Reshaping a nanobody against a DUF6894 protein

The surface this nanobody covers, on a DUF6894 domain-containing protein from Hyphomicrobiales, consists of a helix, neighbouring strands and loops that mix charged and nonpolar side chains.

Target sequence: MPRYFFHARVDGDLIPDREGFELRDADQAWRAATAVAVDLVEGESAGVALSIVIVVDDGAGNIVLEMPVSEAIASLDCPPRSN

Starting nanobody: QVQLVESGGGVVQPGRSLRLSCAASGSDFLLLRMGWYRQAPGKQRELVASIDVGYGRANYADSVKGRFTISRDNSKNTMYLQMNSLKPEDTAVYYCYARVLVLDSSDLIIRVKYWGQGTQVTVSS

Backbone model:
Amino acid sequence: MPRYFFHARVDGDLIPDREGFELRDADQAWRAATAVAVDLVEGESAGVALSIVIVVDDGAGNIVLEMPVSEAIASLDCPPRSN
Amino acid sequence: QVQLVESGGGVVQPGRSLRLSCAASGSDFLLLRMGWYRQAPGKQRELVASIDVGYGRANYADSVKGRFTISRDNSKNTMYLQMNSLKPEDTAVYYCYARVLVLDSSDLIIRVKYWGQGTQVTVSS
Repeated sequence: MPRYFFHARVDGDLIPDREGFELRDADQAWRAATAVAVDLVEGESAGVALSIVIVVDDGAGNIVLEMPVSEAIASLDCPPRSN
Repeated sequence: QVQLVESGGGVVQPGRSLRLSCAASGSDFLLLRMGWYRQAPGKQRELVASIDVGYGRANYADSVKGRFTISRDNSKNTMYLQMNSLKPEDTAVYYCYARVLVLDSSDLIIRVKYWGQGTQVTVSS
């Protein structure tokens, strides 16, 4: 199974995922990135999380997707306590 | 599956310090957040501190702010809790937890919490 790496871009700085996560394909990687975004917003400082971009690569230097947390959240039903 | 290994608990006098550690290991998961809960006898388990893996932001219960510091070693899945100025009310079993993503048996992405075995912290004269 391919291994995908879920980095966080915060104010232009990339915070790397060194472990990665084995997933079937890029569709599953997209679903995982969405779950990362939801988890970041559910943290105690949800407003700061909305400026983060999740950057996913395949371990070979190819960026598979870039997901702004704000866009991921806007594409879902908002949580009842979205701040 | 994820395994959490805690260390650093003990018996100390009021005003002293302890440092707890928690190492996360395993395969087939994405680590999202780590933290500490504590449970005193007859009380509910309460959040003490947590830290985001990606962003590194720490959160603290009001009762420990300014005394406890959570940190993470970015080169490994190890988390620390520095506990300064310990008080008798800090006496509890301290549990490491991790929130992760896994694939379930239907290949769906789900969020799961894992708990450590707990380490006793006793603050008494």

All structures and effects here are computed, and none is measured. Each step makes swaps in the template, the best nanobody so far, and is compared with it. Numbering is sequential along each chain, with no antibody scheme.

We begin with the binder's Leu30, against the target's Phe6 and Phe21, and Arg57, hydrogen-bonded to target Ser45. Is L30P + R57K worth synthesizing for tighter binding?

Prediction: No, it probably binds far worse. The model cannot place this binder reliably. Proline may distort CDR1, though the swaps cannot be separated.

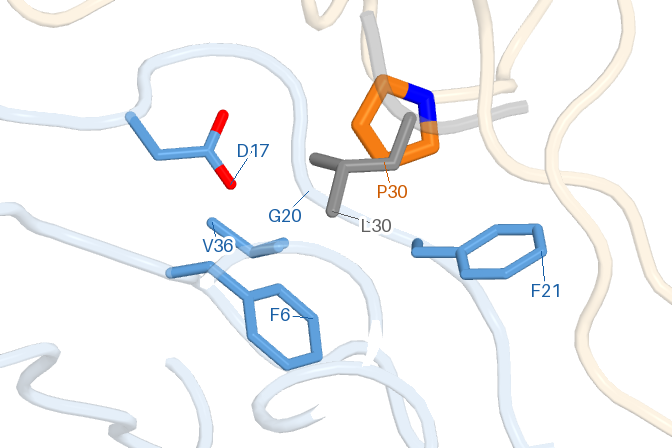
L30P beside target Phe6 and Phe21, with the old side chain gray, the new one orange and target residues blue. In every panel, a dashed line is a polar contact in that particular model; the text follows the consensus of the predictions, so the two can differ.

Binder Arg99 and Asp107 form salt bridges with target Asp39 and Arg24, respectively. Would R99T + D107L compromise the hold?

Prediction: Yes, probably severely. Both bridges vanish, although the binder's Leu107 keeps a backbone hydrogen bond to target Gln28. Lost charge pairing is a plausible cause.

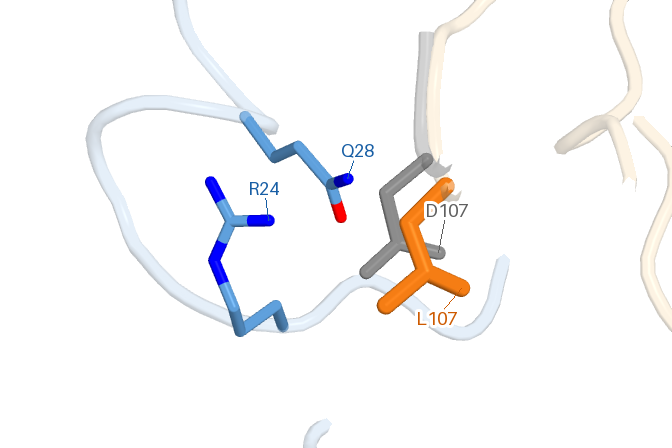
D107L beside target Arg24 and Gln28.

Binder Leu101 nestles among target Phe21, Ala32 and Ala35, while binder Arg111 pairs with target Asp39 and Glu42. How does L101K + R111T affect the bound state?

Prediction: It is greatly destabilised. No dependable arrangement emerges. Burying lysine's charge in a nonpolar patch could be costly, as could losing the arginine.

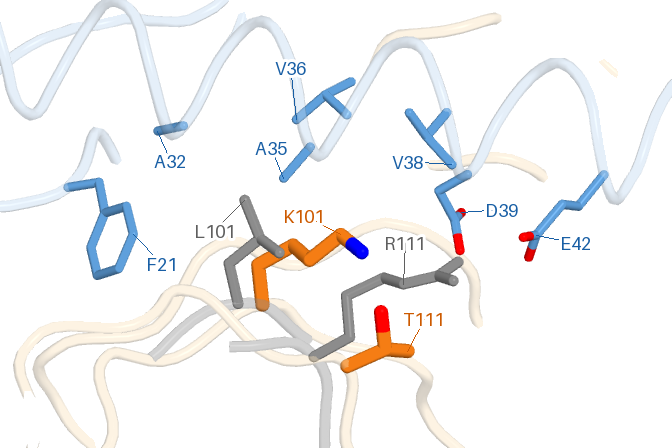
L101K + R111T with target Phe21, Ala32, Ala35, Asp39 and Glu42.

Binder Asp28 sits near the like-charged target Glu22, and binder Leu103 touches target Leu23 and Gln28. Does D28N + L103V disrupt association?

Prediction: No, it promotes association, and this becomes the template. The asparagine meets target Phe21 and Glu22, hydrogen-bonding to the latter's backbone, and the valine also contacts Phe21. Relieved repulsion probably contributes.

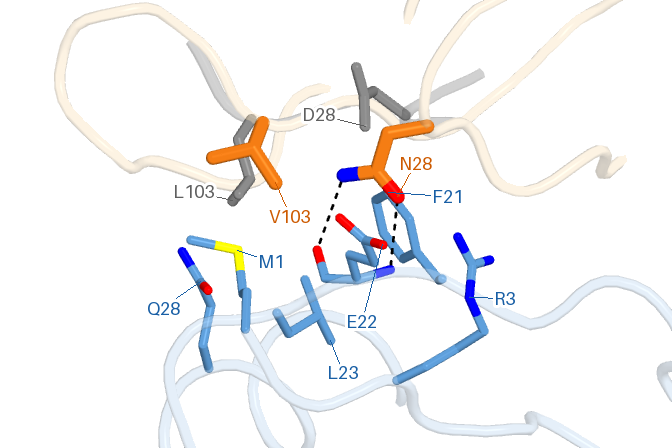
D28N + L103V with target Phe21, Glu22, Leu23 and Gln28.

Binder Leu30 rests on target Phe6 and Phe21, while binder Gly54 only grazes target Ala8 and Ile15. Where does L30M + G54V stand against the template?

Prediction: About level, so the template stays. Both new side chains reach target Val36, without apparent benefit.

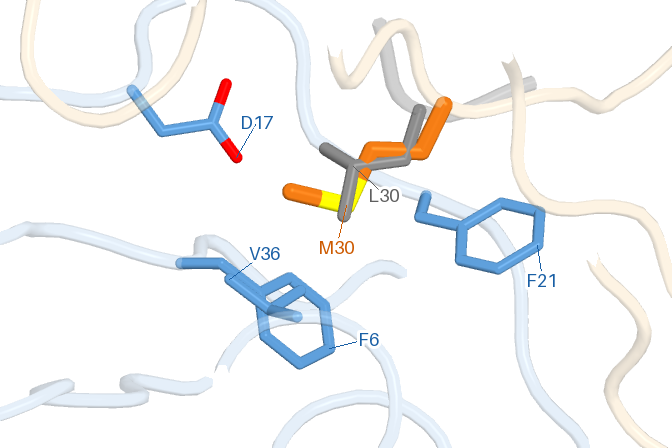
L30M with target Phe6, Phe21 and Val36.

The binder's Leu30 and Val103 both touch target Phe21, and its Asp107 pairs with target Arg24. Is L30F + V103T + D107E a gain, loss or wash?

Prediction: A loss. The glutamate preserves the salt bridge and the phenylalanine adds target Asp17 and Val36, but the threonine hardly reaches Phe21. A bulky ring near an acid, or weaker nonpolar packing, might be responsible.

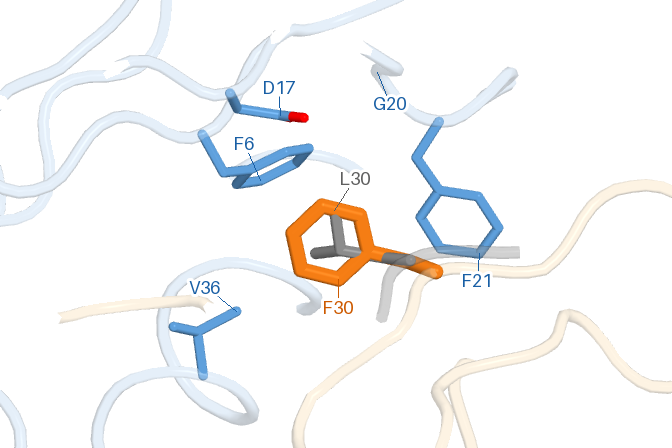
L30F with target Phe6, Asp17, Phe21 and Val36.

Binder Tyr55 covers target Val10, Val48 and Ile52, and binder Ile109 lies along target Gln28, Arg31 and Ala32. Is Y55K + I109F worth making?

Prediction: Probably not; binding looks unchanged. The lysine hydrogen-bonds to the target backbone at Leu40 and Glu44, and the phenylalanine adds target Phe21 and Leu23. Contacts lost elsewhere, including binder Val103's, may offset these.

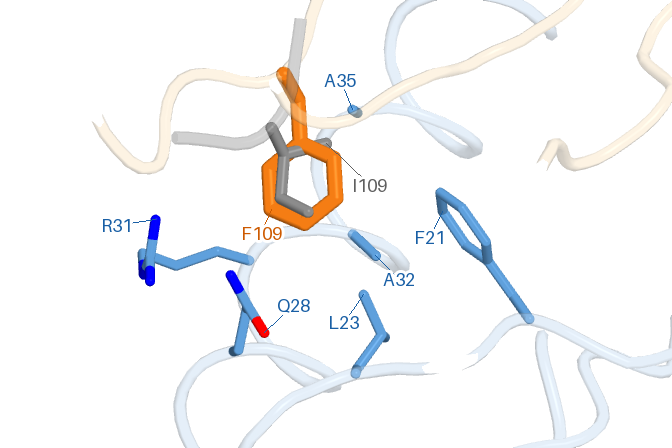
I109F with target Phe21, Leu23, Gln28, Arg31 and Ala32.

Binder Gly54 makes little contact, Tyr55 covers the patch around target Val10, and binder Asp107 pairs with target Arg24. Would G54V + Y55I + D107G compromise the hold?

Prediction: Unlikely; it probably tightens, and all three swaps join the template. The valine meets target Val36 and Leu40, while the isoleucine retains Val10 and Ile52. Branched side chains may suit this greasy patch. The Arg24 bridge appears dispensable, which points to Arg99 in the earlier R99T + D107L loss.

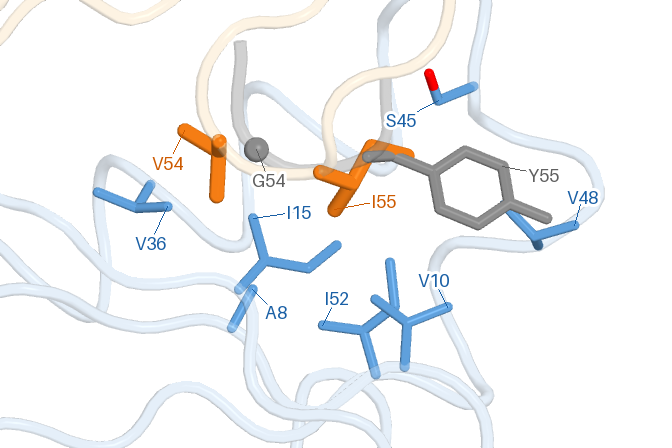
G54V + Y55I with target Val10, Val36, Val48 and Ile52.

Binder Leu30 contacts target Phe6 and Phe21, whereas binder Leu31 has no lasting partner. What does L30M + L31P do to the bound state?

Prediction: It is essentially unaltered. Methionine again reaches target Val36, and proline just skims Glu19, suggesting a peripheral position.

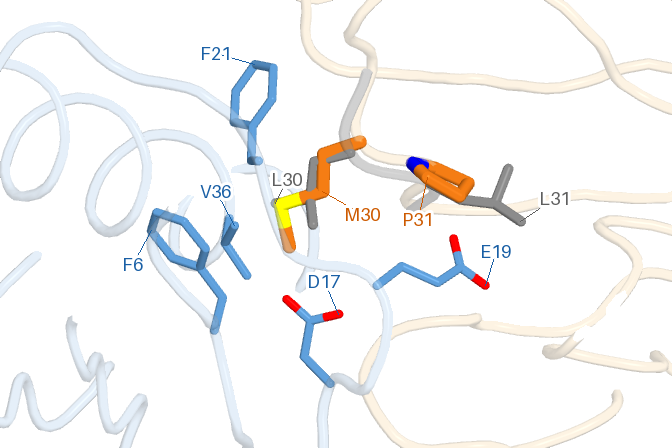
L30M + L31P with target Phe6, Glu19, Phe21 and Val36.

Target Phe21 supports binder Leu30 but only brushes binder Val102. Does L30M + V102I disrupt association?

Prediction: No, association is about the same. Methionine adds target Val36 as before, and isoleucine stays marginal, so its extra carbon probably buries little.

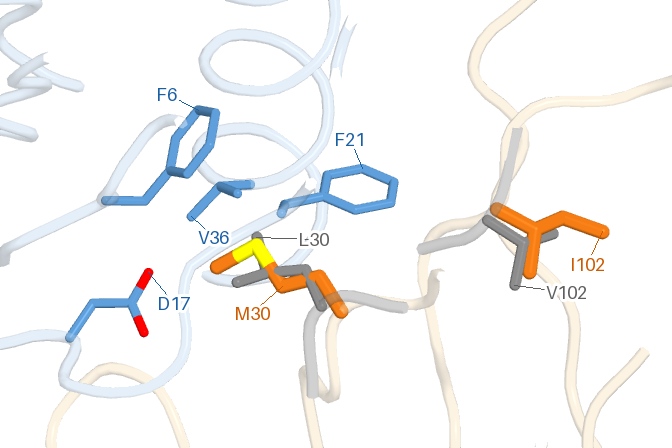
L30M + V102I with target Phe6, Phe21 and Val36.

Binder Asn28 touches target Phe21 and hydrogen-bonds to Glu22's backbone, while binder Val102 skirts Phe21. Where does N28Y + V102W stand?

Prediction: Behind the template. Tyrosine still touches Glu22 but loses the hydrogen bond and Phe21, a likely cost. Tryptophan finds no new partner.

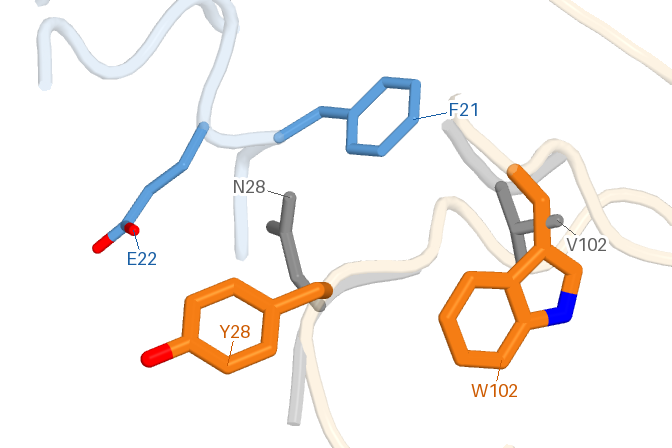
N28Y + V102W with target Phe21 and Glu22.

Binder Asn28 holds target Phe21 and Glu22, and binder Leu101 fills the space by target Phe21, Ala32 and Ala35. Quick check on N28W + L101V: gain, loss or wash?

Prediction: A large loss. Tryptophan makes no persistent contact, and valine only grazes Ala35, apparently too short to fill the site.

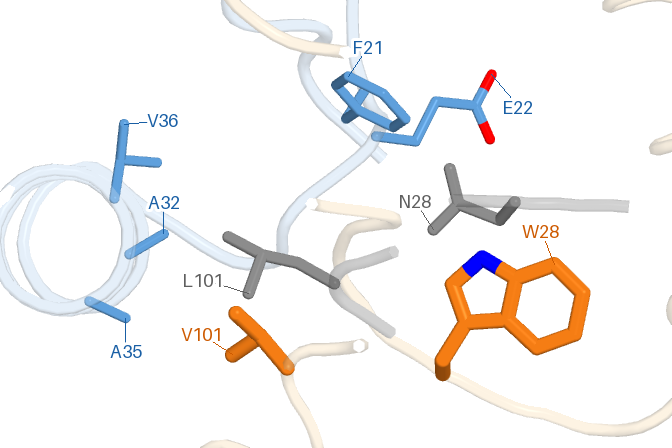
N28W + L101V with target Phe21, Glu22, Ala32 and Ala35.

The binder's Val54 touches target Val36 and Leu40, its Asn59 meets target Glu44, and its Arg99 pairs with target Asp39. Is V54W + N59Y + R99N worth synthesizing?

Prediction: No, it probably binds worse. Both aromatics keep the old contacts, and tryptophan adds target Ala8. The broken Asp39 bridge is the likeliest explanation.

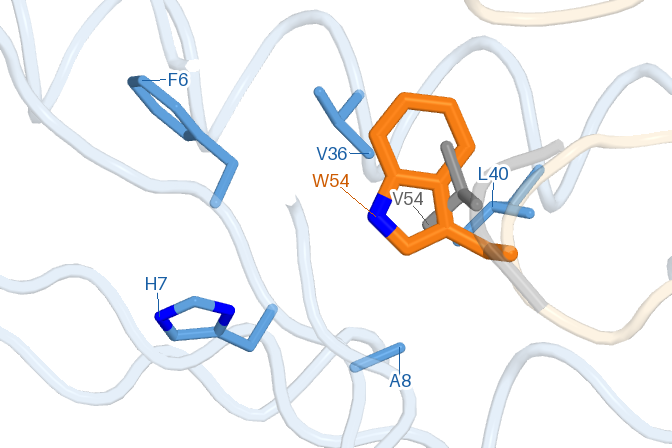
V54W with target Ala8, Val36 and Leu40.

Binder Val102 brushes target Phe21, and binder Arg111 bridges to target Asp39 and Glu42. Would V102H + R111Y compromise the hold?

Prediction: Unlikely; it stays about the same. Histidine remains peripheral. Tyrosine rests on target Ala35 and hydrogen-bonds to its backbone, perhaps compensating for the lost bridges.

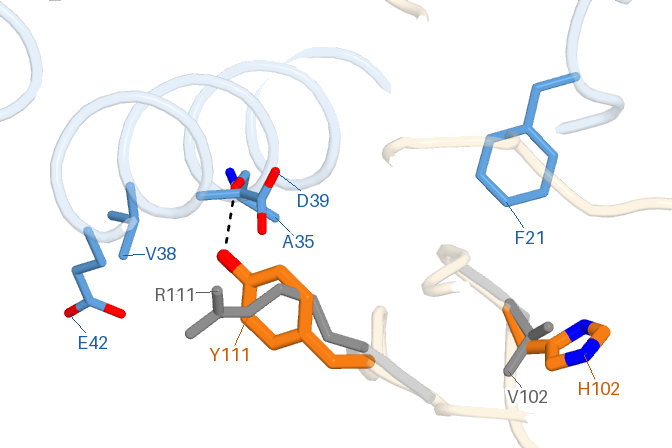
V102H + R111Y with target Phe21, Ala35, Asp39 and Glu42.

The binder's Val54 meets target Val36 and Leu40, its Arg99 pairs with target Asp39, and its Ile109 touches target Arg31 and Ala32. How does V54E + R99Q + I109L affect the bound state?

Prediction: It is destabilised. Leucine adds target Phe21, but glutamine cannot replace the salt bridge, and glutamate puts a charge against nonpolar residues. Either could hurt.

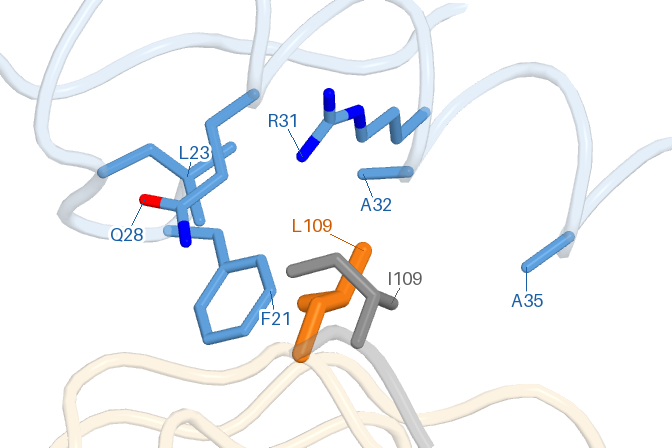
I109L with target Phe21, Arg31 and Ala32.

Binder Leu30 sits against target Phe6 and Phe21, and binder Leu108 has no regular contact. Does L30M + L108N disrupt association?

Prediction: No, it is little affected. Methionine's reach to target Val36 again brings no evident gain, and asparagine stays unengaged.

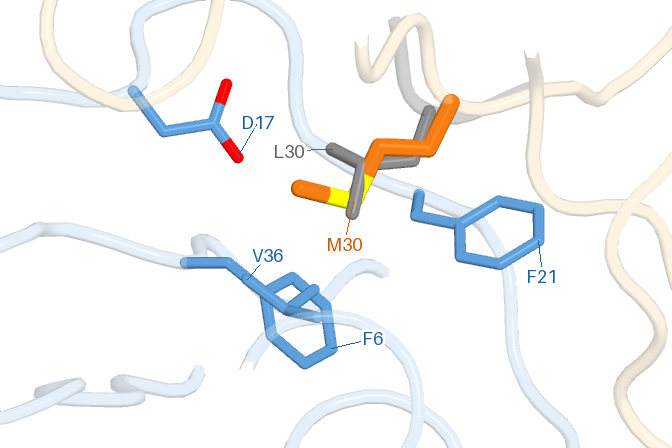
L30M with target Phe6, Phe21 and Val36.

Binder Arg33 lightly touches target Gly43 and Glu44, and binder Gly56 has no stable partner. Where does R33V + G56A stand?

Prediction: Ahead, making it the template. The valine only skims target Asp39 and Glu44, and the alanine Ile15, so direct contacts explain little. Neighbours may settle better: binder Arg99 now lies closely against Asp39, and binder Ile55 takes over target Leu40 from Val54.

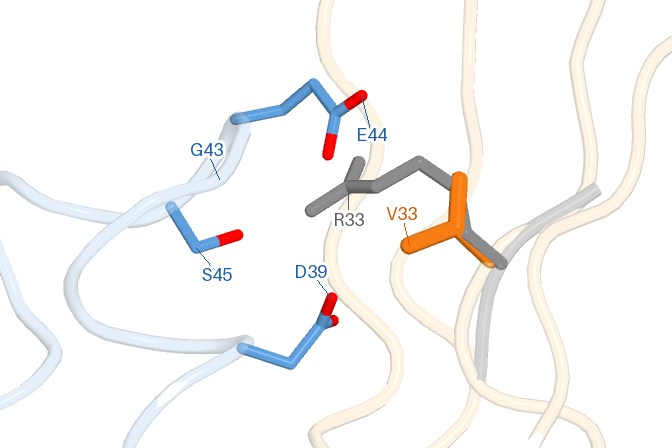
R33V with target Asp39, Gly43, Glu44 and Ser45.

The best design overall carries D28N + R33V + G54V + Y55I + G56A + L103V + D107G. It has a confidently modelled interface and is predicted to bind far better than the starting nanobody.

Final nanobody: QVQLVESGGGVVQPGRSLRLSCAASGSNFLLLVMGWYRQAPGKQRELVASIDVVIARANYADSVKGRFTISRDNSKNTMYLQMNSLKPEDTAVYYCYARVLVVDSSGLIIRVKYWGQGTQVTVSS

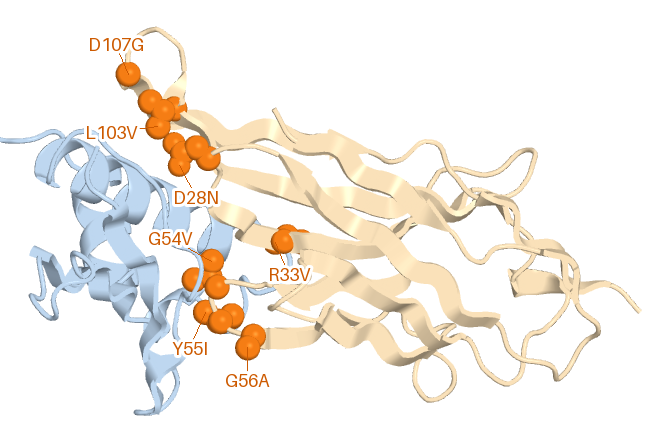
The final complex, with the target pale blue, the binder pale orange and changed side chains as orange spheres.

What does this target want? Since swaps always come in groups, individual preferences are inferences. The predictions favor nonpolar cover around target Phe21: leucine at binder position 101, leucine or methionine at 30, valine at 103 and a hydrophobic side chain at 109. They also favor branched aliphatics at binder 54 and 55, facing target Val10, Val36, Leu40 and Ile52.

Among polar contacts, they favor arginine at binder 99, paired with target Asp39 and Glu44, and asparagine at binder 28, bonded to target Glu22's backbone. Binder 111 accepts arginine or tyrosine, 107 can do without a charge, and the combination of valine at 33 and alanine at 56 is favored.

The predictions argue against removing binder Arg99, shortening or charging Leu101, placing an acid or large aromatic at 28, and introducing proline at 30.